The site on this protein-tyrosine-phosphatase posed a problem of mixed chemistry. Built mostly from loops, it presented hydrophobic side chains and open backbone groups along its N-terminal segment, with polar and charged residues nearby. A binder had to cover the nonpolar surface without leaving polar groups stranded.

Target sequence: MSYFIPPVNYGMIEEDLYRSGQPNELNFPFLERLNLRTIIYLALEEPNPQFQSFVEEQDIQLVFLGGNTRMESRRKSWEPLSEETVLAALDIILDRANYPLYITCHLGRDRTGAVVGCLRKIQGWHLSSIFEEYRRFAGSKVRLQNEQFIELFDTDLVTIPVNPPSWLRKHL

Starting minibinder, 67 residues: MDFLDDGDEILDINYNDAYIDGERYRAYYIIYSNPDDDYSYVLYVFRQDDDDGDGEEPFPPYRQRRR

Co-folded model of the target and the binder:
Amino acid sequence: MSYFIPPVNYGMIEEDLYRSGQPNELNFPFLERLNLRTIIYLALEEPNPQFQSFVEEQDIQLVFLGGNTRMESRRKSWEPLSEETVLAALDIILDRANYPLYITCHLGRDRTGAVVGCLRKIQGWHLSSIFEEYRRFAGSKVRLQNEQFIELFDTDLVTIPVNPPSWLRKHL
Amino acid sequence: MDFLDDGDEILDINYNDAYIDGERYRAYYIIYSNPDDDYSYVLYVFRQDDDDGDGEEPFPPYRQRRR
Repeated sequence: MSYFIPPVNYGMIEEDLYRSGQPNELNFPFLERLNLRTIIYLALEEPNPQFQSFVEEQDIQLVFLGGNTRMESRRKSWEPLSEETVLAALDIILDRANYPLYITCHLGRDRTGAVVGCLRKIQGWHLSSIFEEYRRFAGSKVRLQNEQFIELFDTDLVTIPVNPPSWLRKHL
Repeated sequence: MDFLDDGDEILDINYNDAYIDGERYRAYYIIYSNPDDDYSYVLYVFRQDDDDGDGEEPFPPYRQRRR
């Protein structure tokens, strides 16, 4: 039996750029077919051994940004990441060399939603469209602190590299 | 839901498209937590159109660790 079952809260952000809640073993065949280069892992807890083995076997670069520092480990999973961590995630997202690229946290709502919301700000989206997307993935658990974080995020802190993803050039 | 107990908290209900043996299914998922432990769980239910006649049997719930 072959099966390709997306992780919970799965979505495509842009070409070769995906988001979801935390994958489990049932989802690994689906992830294999995306031919991922990089996974940005934003969940608070460390990736479990099965997930770590999967990314190693697939030769995927796993970038753990969620609970990797003392400051981030003290936050609740629904609280926004620090600005420094969001900037680190965006640096990876804005470099074409890291593609195809996958972003995940526990439920694909808060931490992933904040990073994606800040990305949409860089792309020049109107704030109402950014919040509409954030709310679609957050479902019944919309959190005002995440929307406030996105609204107050200063895109001038972001450096666009020389080789960004093709979809970013269309908006600049 | 057959797998939910009293006191479980539903964290999300939604769906994605899935493929099983080359056939397209709607993979409904329910994410829930149990107040008696630190785990969250994912239950998948796979459905095709009402006029299909033969649906895919659901997989048992997958346990995952929450934080």

All structures and binding outcomes described here were predicted by computation, and none was measured in an assay.

In the starting design, the binder's first strand paired with the target's backbone at Phe4, its middle strands covered target Ile5 and Val8, and its tail reached target Glu45. Each mutant was made from, and compared with, the best design up to that point, called the parent.

## Mutant 1: positions 12, 29 and 65

For the D12P/Y29N/R65K mutant, predicted binding deteriorated sharply. In the parent, binder Asp12 formed a salt bridge with target Arg109, Tyr29 lay against target Val8 and hydrogen-bonded to the Asn9 backbone, and Arg65 met target Glu45. The mutant could not be placed reliably. Proline may have disturbed the first strand, and asparagine offered little cover for a valine, but the effects could not be separated.

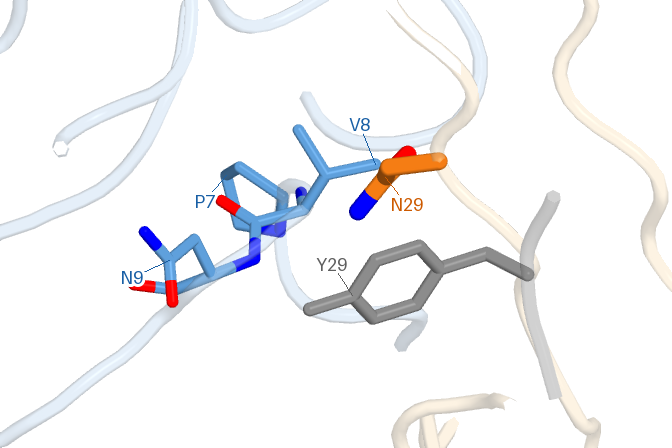
Y29N overlaid on the parent's pose, with the old side chain gray, the new one orange, and target Pro7, Val8 and Asn9 blue. Each close-up shows one of several predicted models, with close polar atoms joined by dashes; the text goes by what most predictions agree on, which may be fewer bonds.

## Mutant 2: positions 18 and 42

The computed effect of A18L/V42I on binding, judged against the parent, was a large reduction. Binder Ala18 had rested on target Ile5, and binder Val42 on target Val8. Both replacements stayed hydrophobic but added bulk, so crowding was a plausible cause, although no dependable model of the complex emerged to confirm it.

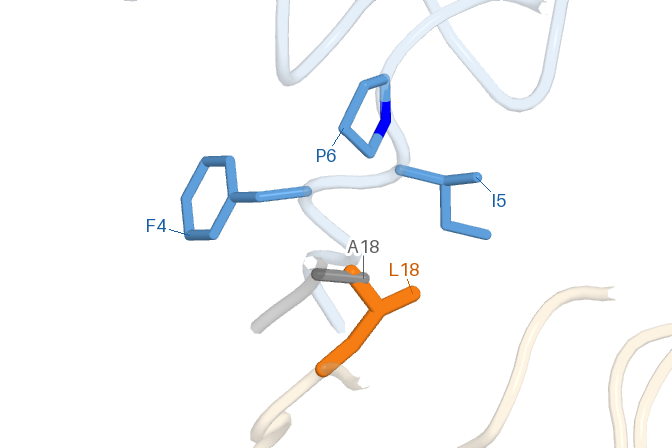
A18L beside target Phe4, Ile5 and Pro6.

## Mutant 3: positions 29 and 66

The binder received Y29F/R66Y, and the predicted outcome was an improvement. Binder Arg66 had only grazed target His106, whereas Tyr66 lay against target Gln22, His106 and Leu107 and hydrogen-bonded to the Gln22 backbone. Binder Phe29, lacking a hydroxyl, gave up the bond to the target's Asn9 backbone but contacted both Val8 and Asn9.

Elsewhere, binder Tyr44 shifted from target Ile5 and Leu26 toward Val8, and binder Asp12 lost its salt bridge. The broad aromatic contact at position 66 was a likely contributor to the gain, though neither mutation was tested alone. This mutant became the parent.

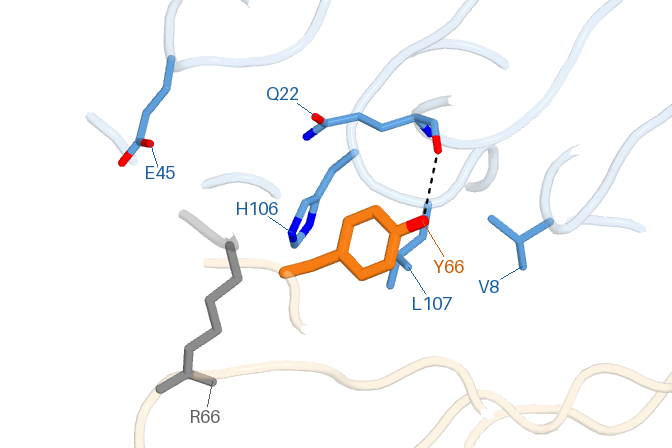
R66Y among target Val8, Gln22, Glu45, His106 and Leu107.

## Mutant 4: positions 12, 31 and 59

With D12I/I31S/F59I, modelled binding fell steeply. Binder Asp12 had touched target Gly139, Ile31 had covered target Val8 and Leu107, and the binder's loop residue Phe59 had spanned target Met1, Tyr3, Ile5 and Leu26. No trustworthy pose was obtained. Smaller side chains at positions 31 and 59 may have uncovered separate hydrophobic patches at once.

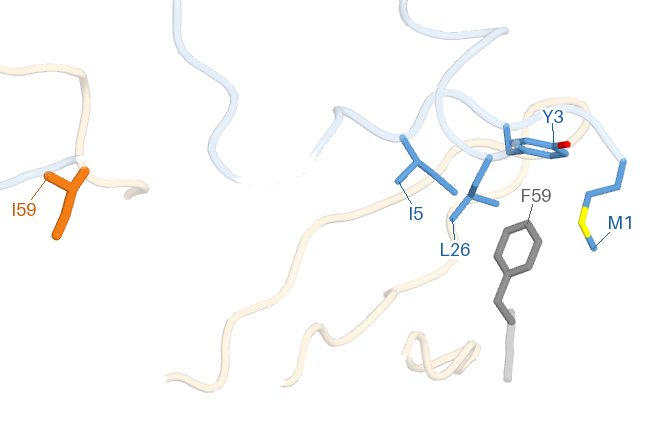
F59I superimposed on the parent's pose, with target Met1, Tyr3, Ile5 and Leu26.

## Mutant 5: positions 11, 27 and 31

Relative to the parent, the expected effect of L11D/A27V/I31Q was better binding. Binder Leu11 had offered only a backbone hydrogen bond to target Ser140; Asp11 kept it and added a salt bridge with target Lys141. Binder Gln31 retained isoleucine's contact with target Val8 and traded the one with Leu107 for a hydrogen bond to Arg109. Binder Val27, like the alanine before it, only skimmed the target.

Binder Tyr44 also returned to target Ile5 and bonded to Asn24, leaving Val8. Polar partners seemed to suit the site's basic residues, although the credit belonged to the mutations jointly. All three were carried forward in the new parent.

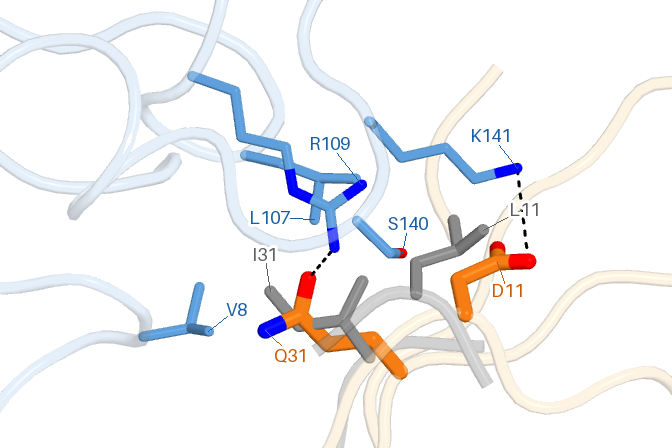
L11D and I31Q with target Val8, Leu107, Arg109, Ser140 and Lys141.

## Mutant 6: positions 31 and 66

The mutations Q31Y/Y66T were introduced, and predicted binding stayed about the same. Binder Tyr31 leaned on target Arg109 in place of glutamine's hydrogen bond and no longer met target Val8. Binder Thr66 lost the ring's reach to target Gln22, but still touched Leu107 and made a backbone hydrogen bond to His106. The salt bridge from binder Asp11 disappeared, while binder Asp12 gained hydrogen bonds to target Ser140. Gains and losses apparently balanced, and the parent was retained.

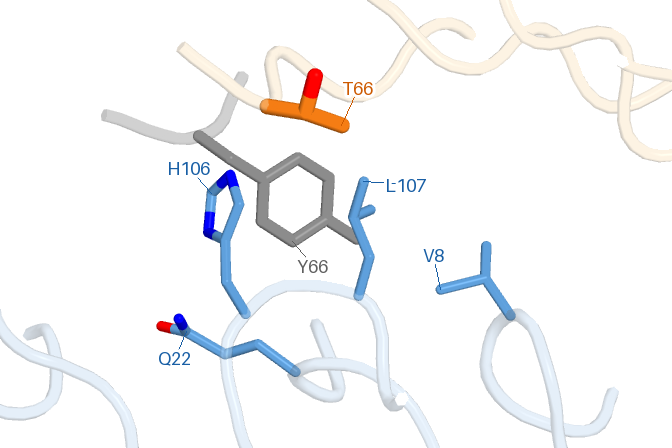
Y66T near target Val8, Gln22, His106 and Leu107.

## Mutant 7: positions 42, 59 and 66

For V42A/F59I/Y66V, computed binding worsened greatly, and the binder's position became uncertain. Each mutation shrank a contacting side chain: binder Val42 on target Val8, Phe59 on the target's cluster around Ile5 and Leu26, and Tyr66 on target Gln22, His106 and Leu107. The combined loss of nonpolar surface was a reasonable explanation.

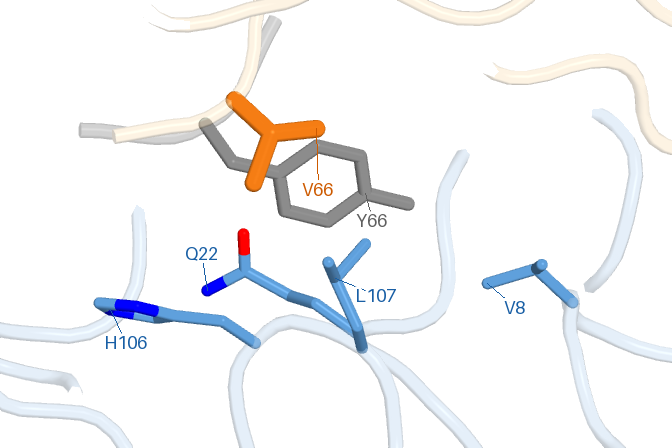
Y66V facing target Val8, Gln22, His106 and Leu107.

## Mutant 8: positions 29, 31 and 58

The predicted effect of F29Y/Q31I/P58L was a large reduction in binding. Restored to tyrosine, binder residue 29 kept its contacts with target Pro7 and Val8 and added hydrogen bonds to target Asn27 and the Pro6 and Val8 backbone. Binder Ile31 touched target Val8 and Arg109 but could not supply glutamine's hydrogen bond. Binder Pro58 had brushed target Met1, while Leu58 made no lasting contact.

The pose shifted: binder Asp11 switched its salt bridge from target Lys141 to Arg109, and binder Asn16 and Val42 came away from target Pro6 and Val8. The extra hydrogen bonds may have come at the expense of overall fit.

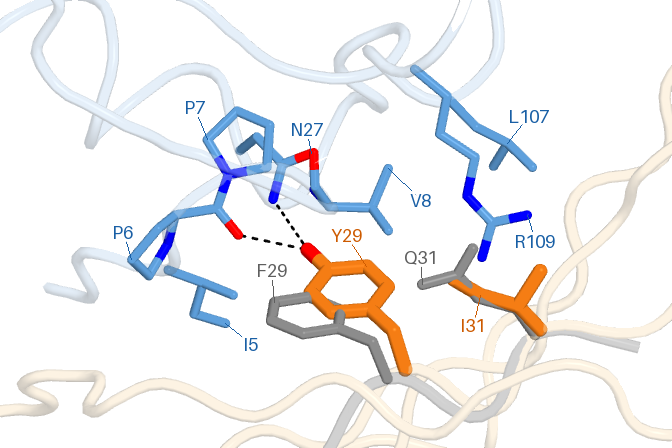
F29Y and Q31I with target Ile5, Pro6, Pro7, Val8, Asn27, Leu107 and Arg109.

## Mutant 9: positions 19 and 46

The parent was given Y19I/F46I, and the modelled outcome was a steep decline. Binder Ile19 preserved tyrosine's main-chain hydrogen bond with target Phe4. Binder Phe46 had covered target Ile5 and Leu26, but Ile46 held neither, and binder Asn16, Val42 and Tyr44 lost contact with target Pro6, Val8 and Ile5, respectively. This suggested that the ring at position 46 helped seat the sheet, though a cost from Y19I could not be excluded.

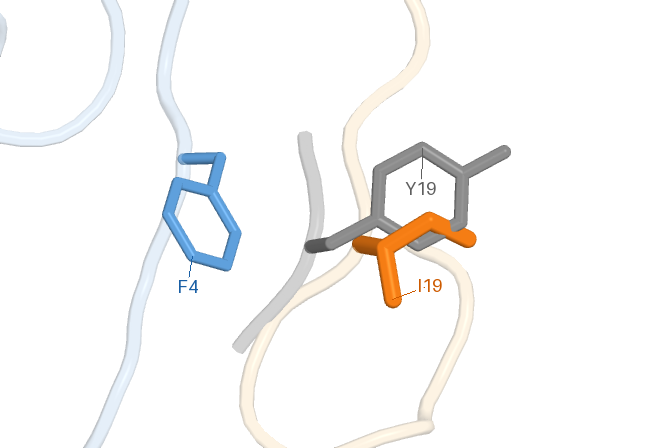
Y19I next to target Phe4.

## Mutant 10: positions 21, 62 and 66

For D21Q/Y62K/Y66T, binding was predicted to weaken severely, and no convincing complex formed. Binder Asp21 had touched target Met1 and hydrogen-bonded to the Ser2 backbone, while binder Tyr62 had lain over target Asn24 and Leu26. Because Y66T had been tolerated alongside Q31Y, suspicion fell more on the longer side chain at position 21 or the lost ring at 62.

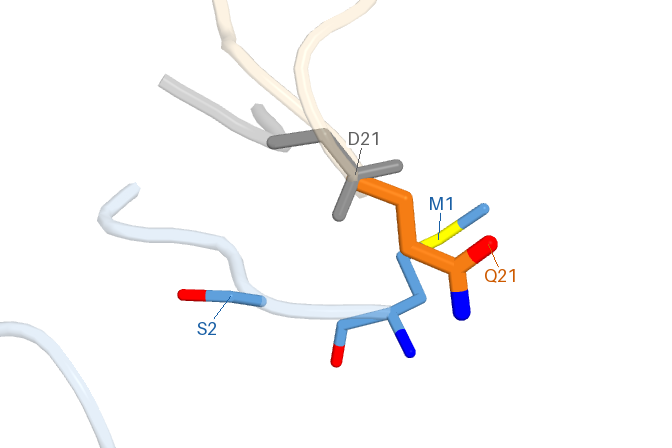
D21Q laid onto the parent's pose beside target Met1 and Ser2.

## Mutant 11: positions 64 and 67

Judged against the parent, Q64I/R67F brought a large drop in expected binding. Binder Gln64 had hydrogen-bonded to target Asn24 and the Gln22 backbone, and binder Arg67 had sat against the acidic target Glu45. The mutant's own contacts could not be established, but hydrophobic side chains were presumably poor partners for these polar groups.

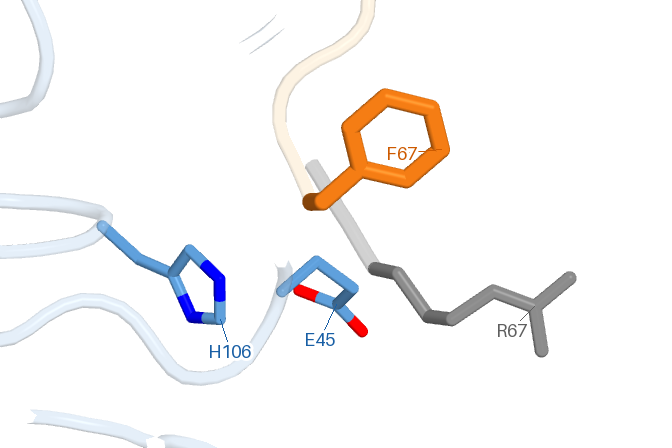
R67F overlaid on the parent's pose near target Glu45 and His106.

## Mutant 12: positions 18, 21 and 29

The binder was changed by A18L/D21N/F29D, and the computed outcome was a major decline, with no reliable pose. Aspartate put a charge where binder Phe29 had covered the nonpolar target Pro7 and Val8, an exchange likely to carry a desolvation cost. A18L again added bulk beside target Ile5, and D21N removed a charge near target Met1 and Ser2. Any of these could have contributed.

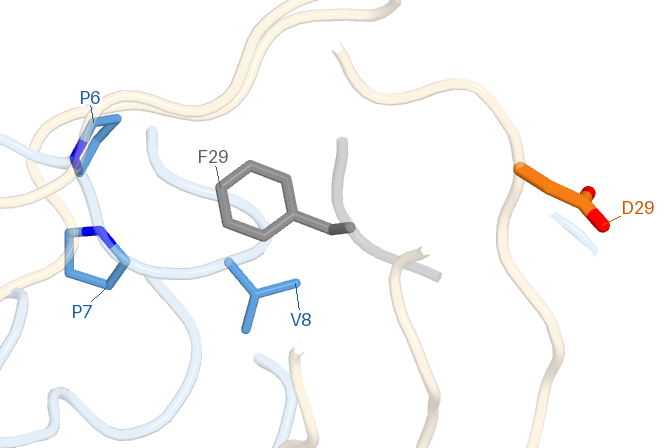
F29D placed on the parent's pose against target Pro6, Pro7 and Val8.

## Mutant 13: positions 16, 40 and 59

With N16V/S40V/F59I, predicted binding deteriorated heavily, leaving the interface unresolved. Binder Asn16 had rested on target Pro6, and binder Ser40 had scarcely reached target Leu107. Binder Phe59 had much the broadest footprint, so its loss was the leading suspect. F59I had now accompanied large declines in three combinations, but had never been tested alone.

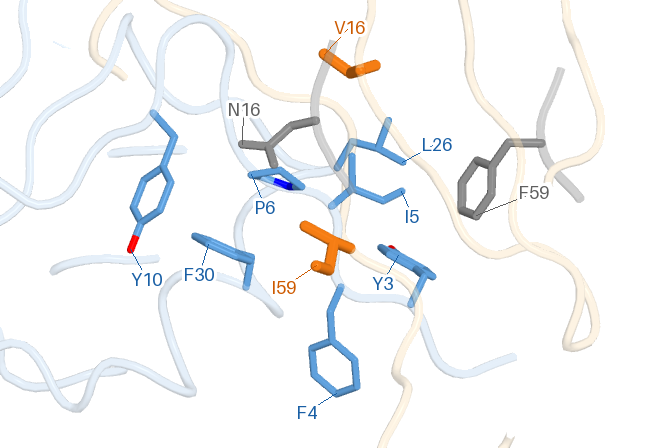
F59I and N16V on the parent's pose, with target residues including Tyr3, Ile5, Pro6 and Leu26.

## Mutant 14: positions 42, 46 and 66

The modelled effect of V42I/F46I/Y66Q was much weaker binding, without a credible bound arrangement. The mutations enlarged binder Val42 beside target Val8, removed the ring covering target Ile5 and Leu26, and replaced the one facing target Gln22, His106 and Leu107. V42I and F46I had each appeared in an earlier decline, consistent with a third strand sensitive to side-chain shape.

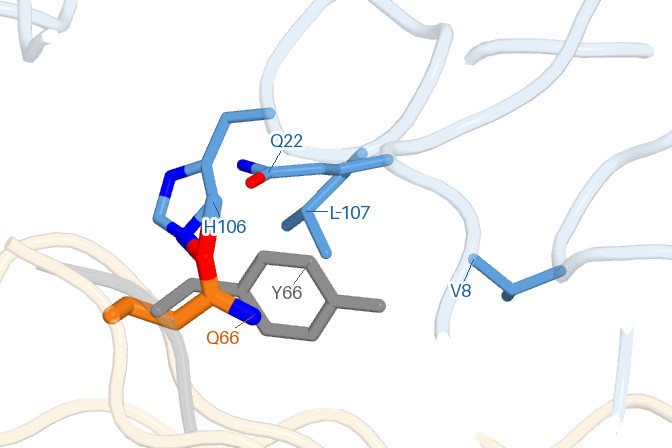
Y66Q alongside target Val8, Gln22, His106 and Leu107.

## Mutant 15: positions 17, 19 and 38

The mutations D17I/Y19G/D38V were made, and the predicted outcome was a large decline, with no settled pose. The parent's contacts explained little: binder Asp17 only grazed target Pro6, binder Asp38 had no stable partner on the target, and binder Tyr19 bonded to target Phe4 through its backbone. Flexible glycine may have loosened the strand that presented this backbone.

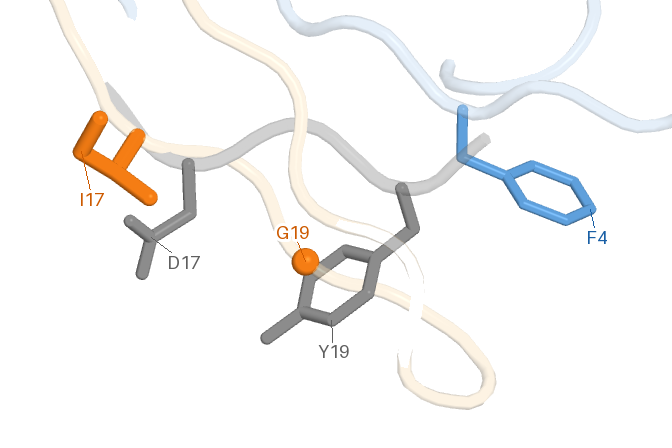
Y19G and D17I superimposed on the parent's pose beside target Phe4.

## Mutant 16: positions 16 and 21

For N16M/D21M, computed binding fell far below the parent's, and the mutant could not be positioned with confidence. Long, nonpolar methionines replaced binder Asn16, next to target Pro6, and binder Asp21, next to target Met1 and Ser2. Methionine could not reproduce aspartate's side-chain hydrogen bond to the target backbone, which may have accounted for part of the loss.

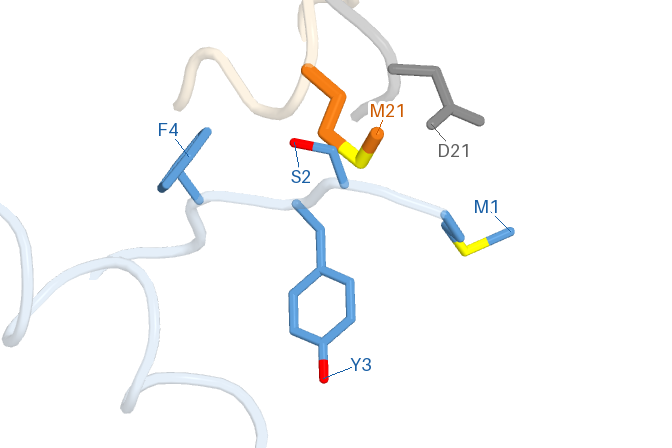
D21M laid onto the parent's pose with target Met1, Ser2, Tyr3 and Phe4.

## What the predictions favored

The best design overall was mutant 5, which carried L11D/A27V/Y29F/I31Q/R66Y relative to the start. It was predicted to bind far better than the starting design, with a confidently modelled interface.

Final sequence: MDFLDDGDEIDDINYNDAYIDGERYRVYFIQYSNPDDDYSYVLYVFRQDDDDGDGEEPFPPYRQRYR

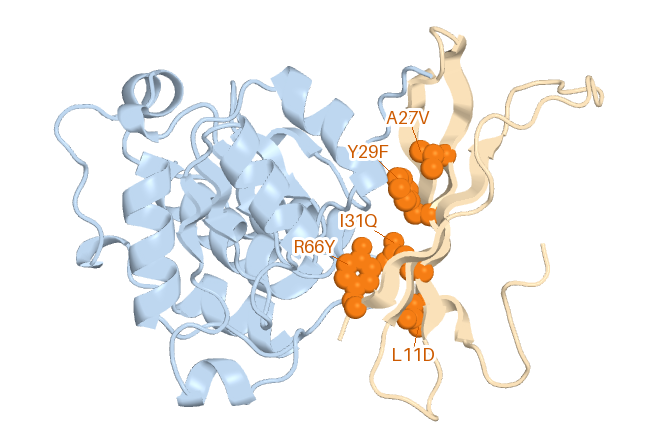
The whole final complex, with the target pale blue, the binder pale orange and side chains that differ from the start as orange spheres.

The predictions favored a hydrophobic, largely aromatic face over the target's N-terminal segment and Leu26. Binder Phe29 covered target Pro7 and Val8, while binder Tyr44, Phe46 and Phe59 gathered around target Ile5 and Leu26. Compact side chains at binder Ala18 and Val42 completed this face, and binder Tyr19 and Asp21 paired with the target backbone at Phe4 and Ser2.

Around that core, the favored binder offered an acid at position 11 for target Lys141, an amide at 31 for target Arg109, and another at 64 for target Gln22 and Asn24. It placed tyrosines at 62, over target Asn24 and Leu26, and at 66, by target His106 and Leu107. Positions 31 and 66 allowed some latitude, since tyrosine and threonine together served about equally well.

Because mutations always came in groups, the cautions remained inferences. The predictions disfavored combinations that replaced the binder's rings at 46 or 59 with isoleucine, enlarged 18 or 42, put asparagine or aspartate at 29, gave up Asp21, made 64 and 67 hydrophobic, or brought proline or glycine into the first strand.